# Designing a Minibinder for an SRPBCC Family Protein

Our target is an SRPBCC family protein from Lactobacillaceae.

Target sequence: MQYKLFSNIVSVNAELERVKEVLVHPQYLLEWVPEITTVNQEGAKFIIKRAEAALNQHETITLSTAGNHIRYQSTGGKLAYQIVFTITETAAGVSVLQEELYIPEKTNLQLPLKLLAPIAKHTFNVNLNNLASLIEKLPRLEN

Starting binder: GEITEVTVEGYYRYRDADGNEEEELDFRFTVPANSPEVREQVYEFLALIAAALPDARPERRERFERLKRALEAVLQ

All structures and binding effects here are computed rather than measured, and may be mistaken.

## Around the target's His122

We begin with F64D. The binder's Phe64, on helix 2, rests against the target's Pro118, Ile119 and His122. The variant ranks far worse, so the starting design remains the current lead. No reliable bound structure emerges, but a small, charged aspartate probably suits this largely nonpolar patch poorly.

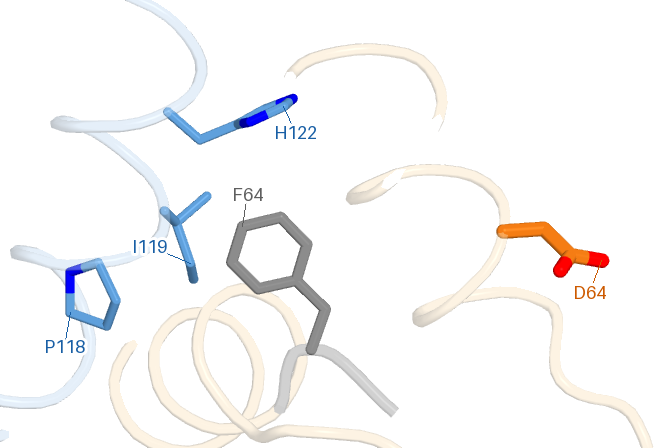
F64D laid onto the earlier pose by the target's Pro118, Ile119 and His122, with the old side chain gray, the new one orange and target residues blue. Dashes in these pictures mark polar contacts in a single prediction; the text follows the consensus of the predictions, so the two can differ.

Round two pairs A52H with L71M. The binder's Ala52, on helix 1, touches the target's His122 and makes a backbone hydrogen bond to it, while its Leu71, on helix 2, meets the target's Leu111. The pair is predicted to weaken binding greatly and is dropped. Again the binder cannot be placed with confidence. Histidine may crowd a space sized for alanine, though either mutation could be responsible.

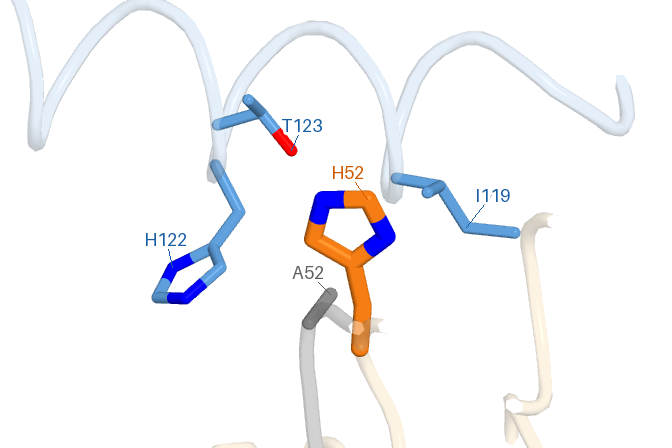
A52H beside the target's Ile119, His122 and Thr123.

Next comes D55T, on helix 1, where the binder's Asp55 only grazes the target's His122 and Val126. The modelled interaction gets stronger, and this becomes the current lead. The threonine hydrogen-bonds to that histidine, plausibly turning a marginal contact into a useful one.

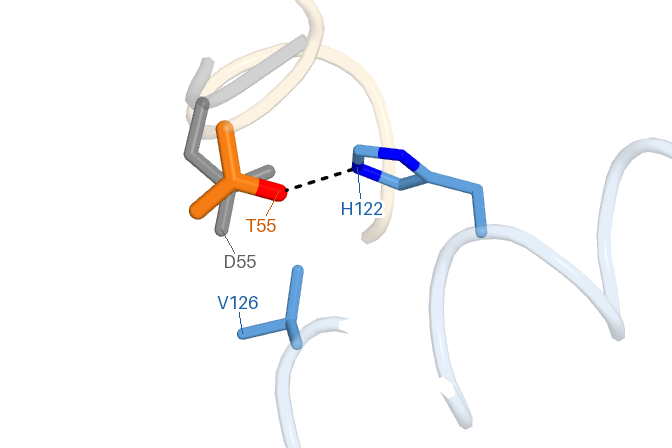
D55T with the target's His122 and Val126.

## Around the target's Leu111

Round four combines F29W and F45L. The binder's Phe29, on strand 2, touches the target's Pro112 and Leu115. Its Phe45, on helix 1, sits among the target's Leu55, Leu111, Leu115 and Leu116. The result ranks far worse, and we keep neither mutation. Tryptophan retains the old partners, but the new leucine reaches only the target's Leu111. The binder's Val38, Val42 and Leu71 also lose contact, although its Leu67 gains the target's Leu115. A likely explanation is that leucine underfills this hydrophobic cluster, but the bulkier tryptophan may contribute.

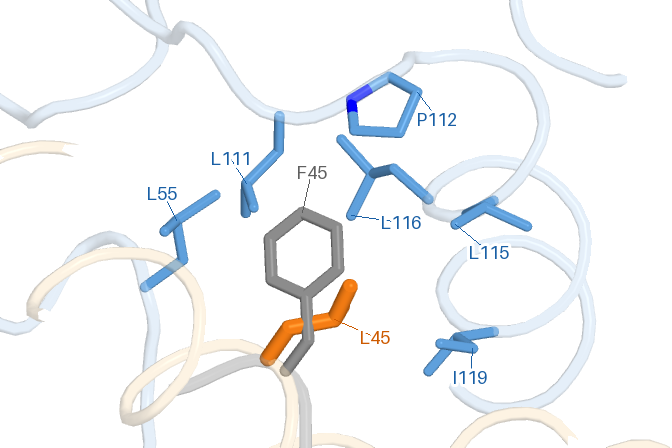
F45L among the target's Leu55, Leu111, Leu115 and Leu116.

Now consider L71Y, which replaces a binder leucine lying against the target's Leu111. Predicted binding weakens sharply, so the current lead stands. Tyrosine keeps that contact, and the binder's Thr55 and Leu67 gain others, but its Phe45 leaves the target's Leu115 and its Arg63 leaves the target's Pro118. Perhaps the larger ring shifts how the binder sits.

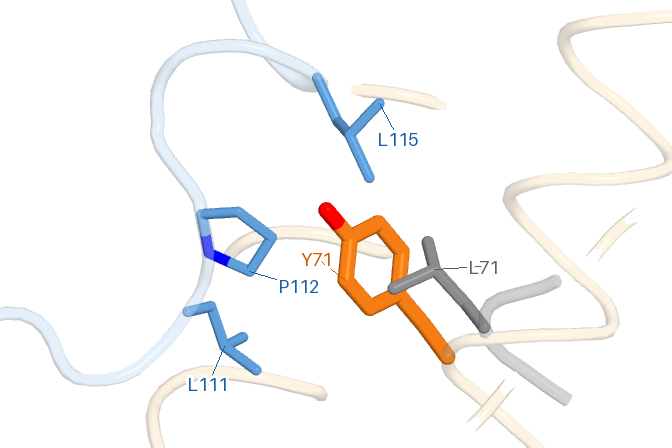
L71Y near the target's Leu111, Pro112 and Leu115.

Round six brings E37Q and V38H to helix 1. The binder's Glu37 brushes the target's Gln110, and its Val38 leans on the same residue. The variant ranks about the same and is not adopted. Both new side chains touch that glutamine, suggesting a tolerant edge of the interface.

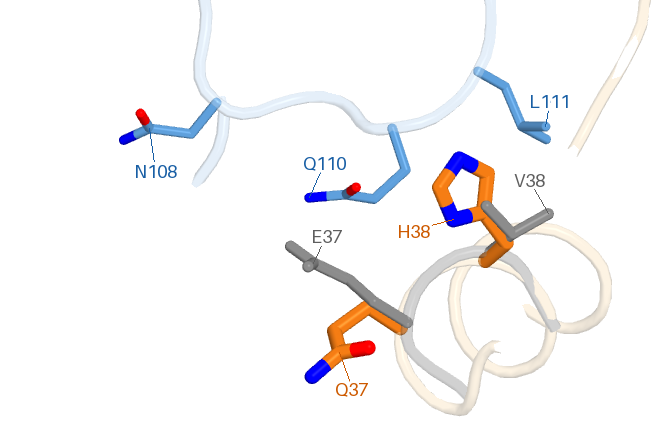
V38H and E37Q by the target's Asn108, Gln110 and Leu111.

With V42L, we add one carbon to a helix 1 side chain that contacts the target's Leu111. The modelled interaction gets much weaker, and valine stays. Leucine still reaches that partner, but the binder's Gln41 loses its hydrogen bond to the partner's backbone, and the binder's Phe45 and Leu71 lose the target's Leu115 and Leu111, respectively. In a snug spot, even a conservative mutation may push its neighbours away.

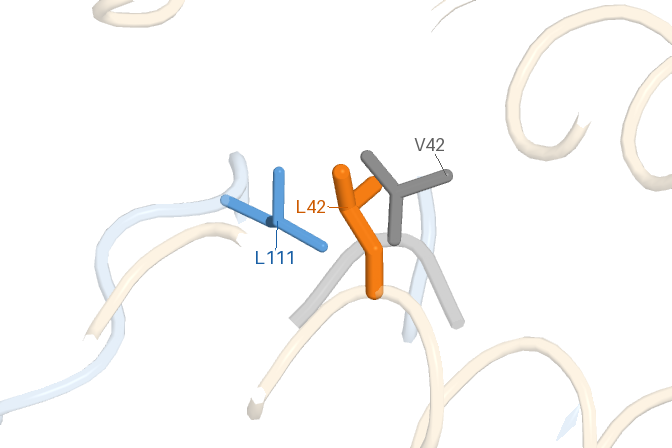
V42L against the target's Leu111.

## From the target's Lys78 across to its helix

Round eight tries V38I with E44D. The binder's Val38 touches the target's Gln110, while its Glu44, also on helix 1, contacts the target's Leu55 and forms a salt bridge with the target's Lys78. Predicted binding is essentially unchanged, and we keep the current lead. Isoleucine still meets the glutamine and aspartate preserves the bridge, so charge may matter more than length at position 44.

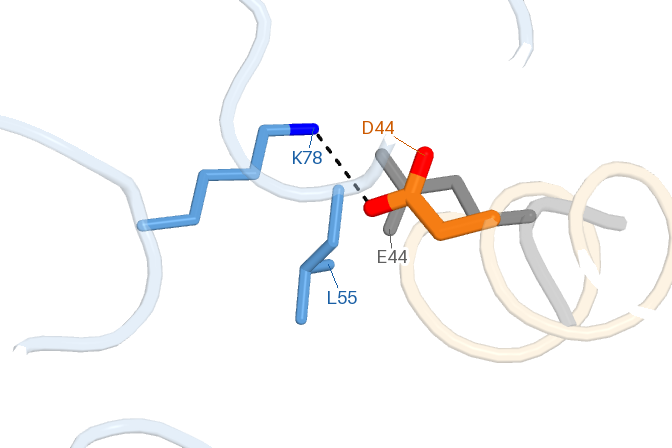
E44D with the target's Leu55 and Lys78.

What about F29L, which removes the binder's ring from the target's Pro112 and Leu115? It ranks worse and is set aside. Leucine keeps both partners and adds the target's Leu111, while contacts along binder helix 2 rearrange. The contacts alone do not explain the decline.

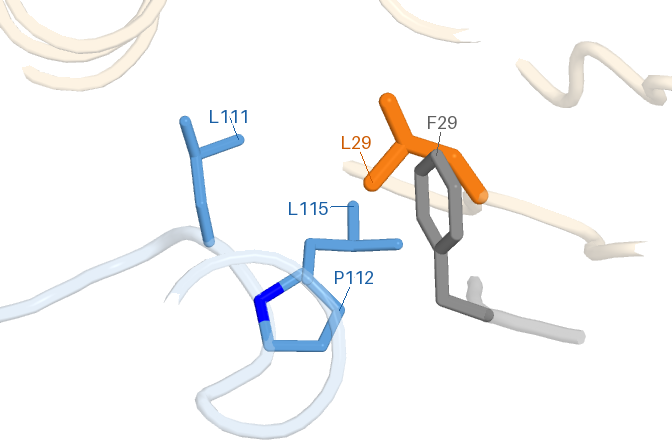
F29L beside the target's Leu111, Pro112 and Leu115.

In round ten, F45Y adds a hydroxyl to the binder's ring in the target's leucine cluster. The modelled interaction holds roughly steady, and phenylalanine stays. Tyrosine loses the target's Leu55 but retains its Leu111, Leu115 and Leu116, which suggests the aromatic ring is the useful feature.

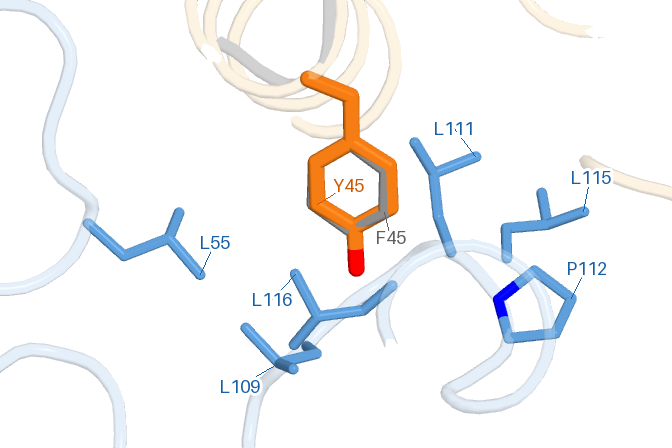
F45Y among the target's Leu55, Leu111, Leu115 and Leu116.

We turn to T55E with F64Y. The binder's Thr55 hydrogen-bonds to the target's His122, and its Phe64 covers the target's Pro118, Ile119 and His122. This pair ranks far worse and is discarded. There is no trustworthy bound structure to inspect. Losing threonine's hydrogen bond could be costly, and so could burying tyrosine's hydroxyl.

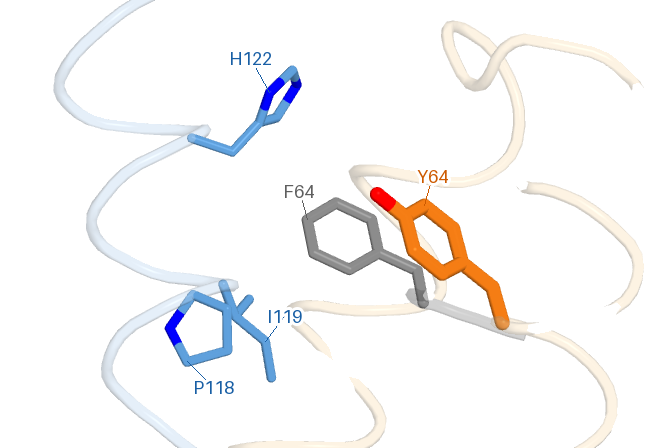
F64Y laid onto the earlier pose by the target's Pro118, Ile119 and His122.

## The loop around the target's Gln110

Round twelve is Q41D. The binder's Gln41, on helix 1, lies along the target's Leu109, Gln110 and Leu111, and hydrogen-bonds to the target backbone at Asn108, Gln110 and Leu111. The mutation is predicted to strengthen binding and joins D55T in the current lead. Aspartate keeps the packing and the bond to the target's Gln110, and adds a salt bridge to the target's Lys78. That charge pairing may outweigh the lost hydrogen bonds. Elsewhere, the binder's Arg28 gains a backbone hydrogen bond to the target's Lys114, and its Phe45 and Leu67 reach the target's Leu109 and Ile119, respectively.

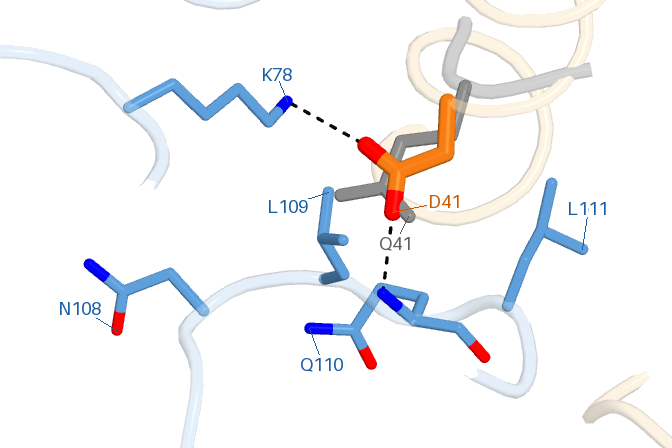
Q41D with the target's Lys78 and its loop from Asn108 to Leu111.

From there we try F29V and D41E, changing the binder's ring on the target's Pro112 and Leu115 along with the aspartate bridging to the target's Lys78. The modelled interaction becomes far weaker, and neither is kept. Valine holds the ring's partners, but glutamate loses both the salt bridge and the backbone hydrogen bond. The longer acid may be poorly positioned, though the smaller valine may share the blame.

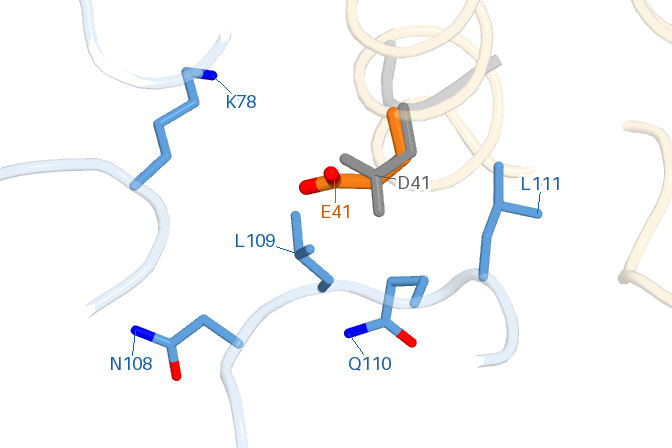
D41E with the target's Lys78 and its loop from Asn108 to Leu111.

Round fourteen, E37A, trims a binder glutamate that now rests on the target's Gln110. The ranking hardly moves, so the current lead stays. Alanine still makes the contact, implying that the charge adds little here.

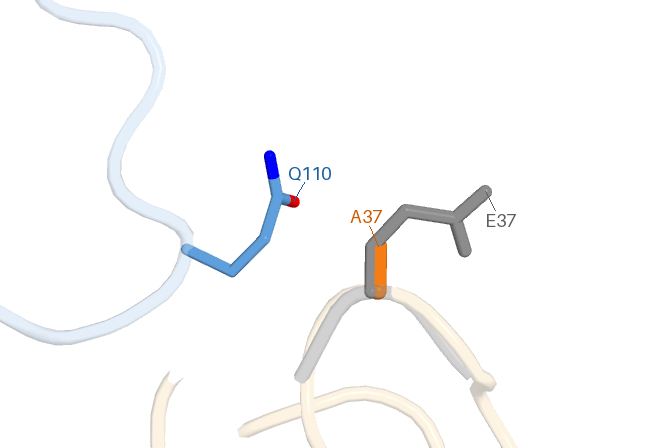
E37A beside the target's Gln110.

Next, D41Q accompanies F45I. The binder's Asp41 engages the target's Lys78 and Gln110 loop, while its Phe45 touches the target's Leu109, Leu111, Leu115 and Leu116. A large predicted weakening of binding rules the pair out. Glutamine bonds to the loop backbone but forfeits aspartate's salt bridge, although the binder's Glu40 picks up that lysine. Isoleucine reaches only the target's Leu111, as leucine did. Undoing an earlier gain and removing the ring probably both contribute.

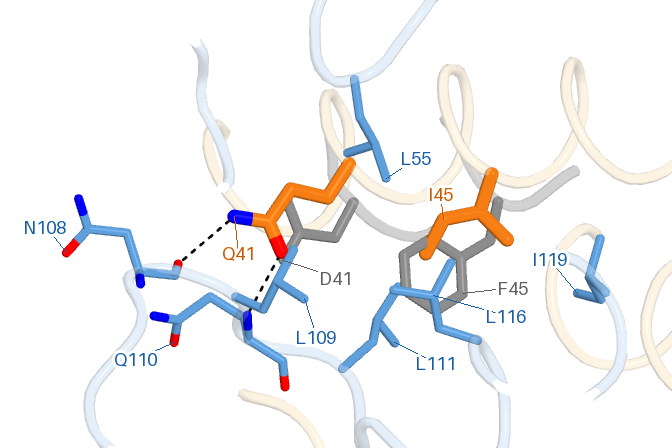
D41Q and F45I near the target's Asn108, Leu109, Gln110, Leu111 and Leu116.

Round sixteen couples R28Q with V38L. The binder's Arg28, on strand 2, makes a backbone hydrogen bond to the target's Lys114, and its Val38 meets the target's Gln110. The variant ranks worse and is left behind. Both contacts survive, and leucine adds the target's Leu111, so the cause is unclear.

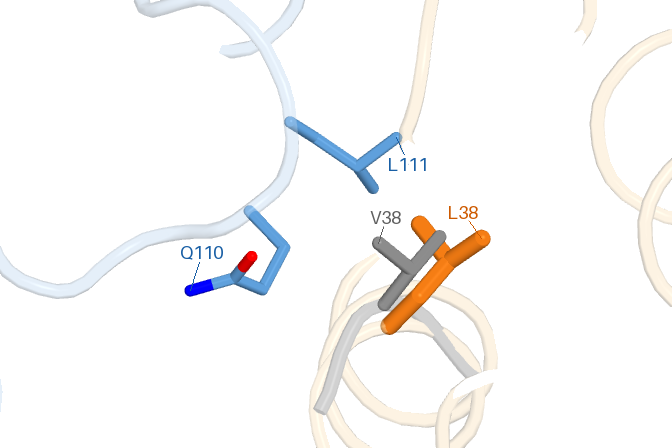
V38L by the target's Gln110 and Leu111.

## The binder's N-terminal region and helix 2

Y14H alters a residue on binder strand 1 that has no lasting contact with the target. Predicted binding stays about level, and we retain tyrosine. Histidine makes no steady contact either, which probably explains the result.

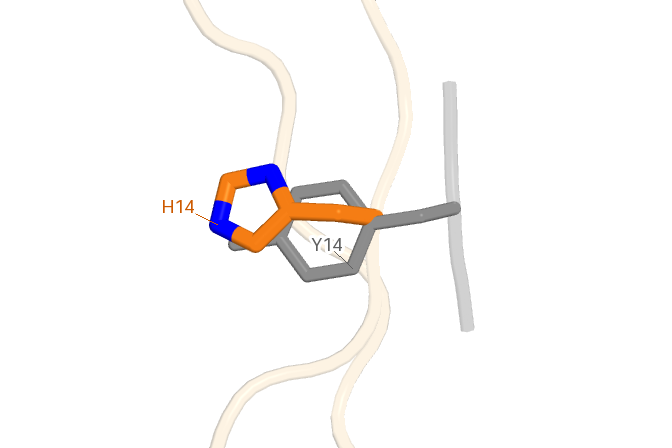
Y14H, with no target residue close enough to draw.

Round eighteen combines T4R and L67M. The binder's Thr4, in a loop, has no stable target partner, while its Leu67, on helix 2, touches the target's Leu115 and Ile119. The design ranks better and becomes the current lead. Methionine keeps both partners and adds the target's Pro118, while the binder's Arg28 loses its backbone bond and its Arg4 finds no steady partner. Flexible methionine may fit the nonpolar surface more closely, but neither mutation is tested alone.

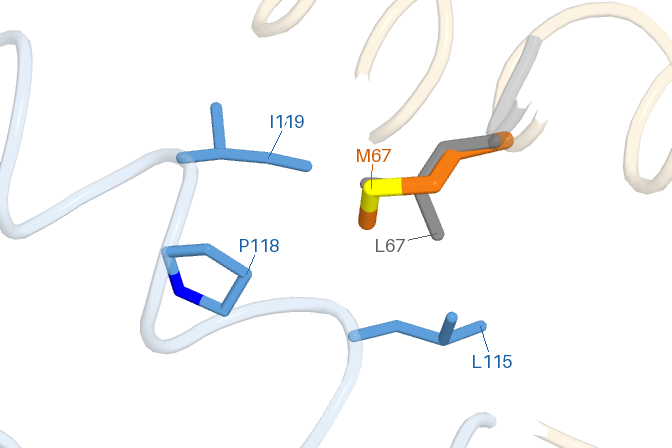
L67M against the target's Leu115, Pro118 and Ile119.

## The whole interface

The best design carries T4R, Q41D, D55T and L67M. It ranks far better than the start, with a confidently predicted interface.

Final binder: GEIREVTVEGYYRYRDADGNEEEELDFRFTVPANSPEVREDVYEFLALIAAALPTARPERRERFERMKRALEAVLQ

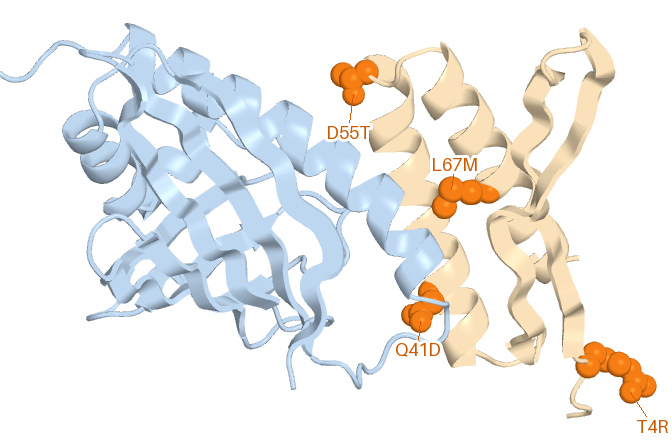
The final complex, with the target pale blue, the binder pale orange and side chains that differ from the start as orange spheres.

So what does this target want? The predictions favor a closely fitted hydrophobic centre. On the binder, that means an aromatic ring at 45, phenylalanine at 29 and 64, and Val42 and Leu71 against the target's Leu111. Methionine at 67 is favored, at least alongside arginine at 4.

Around that centre, they favor well-placed polar groups: aspartate at 41 and an acid at 44 for the target's Lys78, and threonine at 55 for its His122. Binder position 37 appears forgiving, and 38 partly so.

The predictions argue against extra bulk at 42 or 71 and against aspartate at 64. On the less certain evidence of paired mutations, we should also avoid enlarging the binder's Ala52, lengthening its acid at 41 or giving up its ring at 45.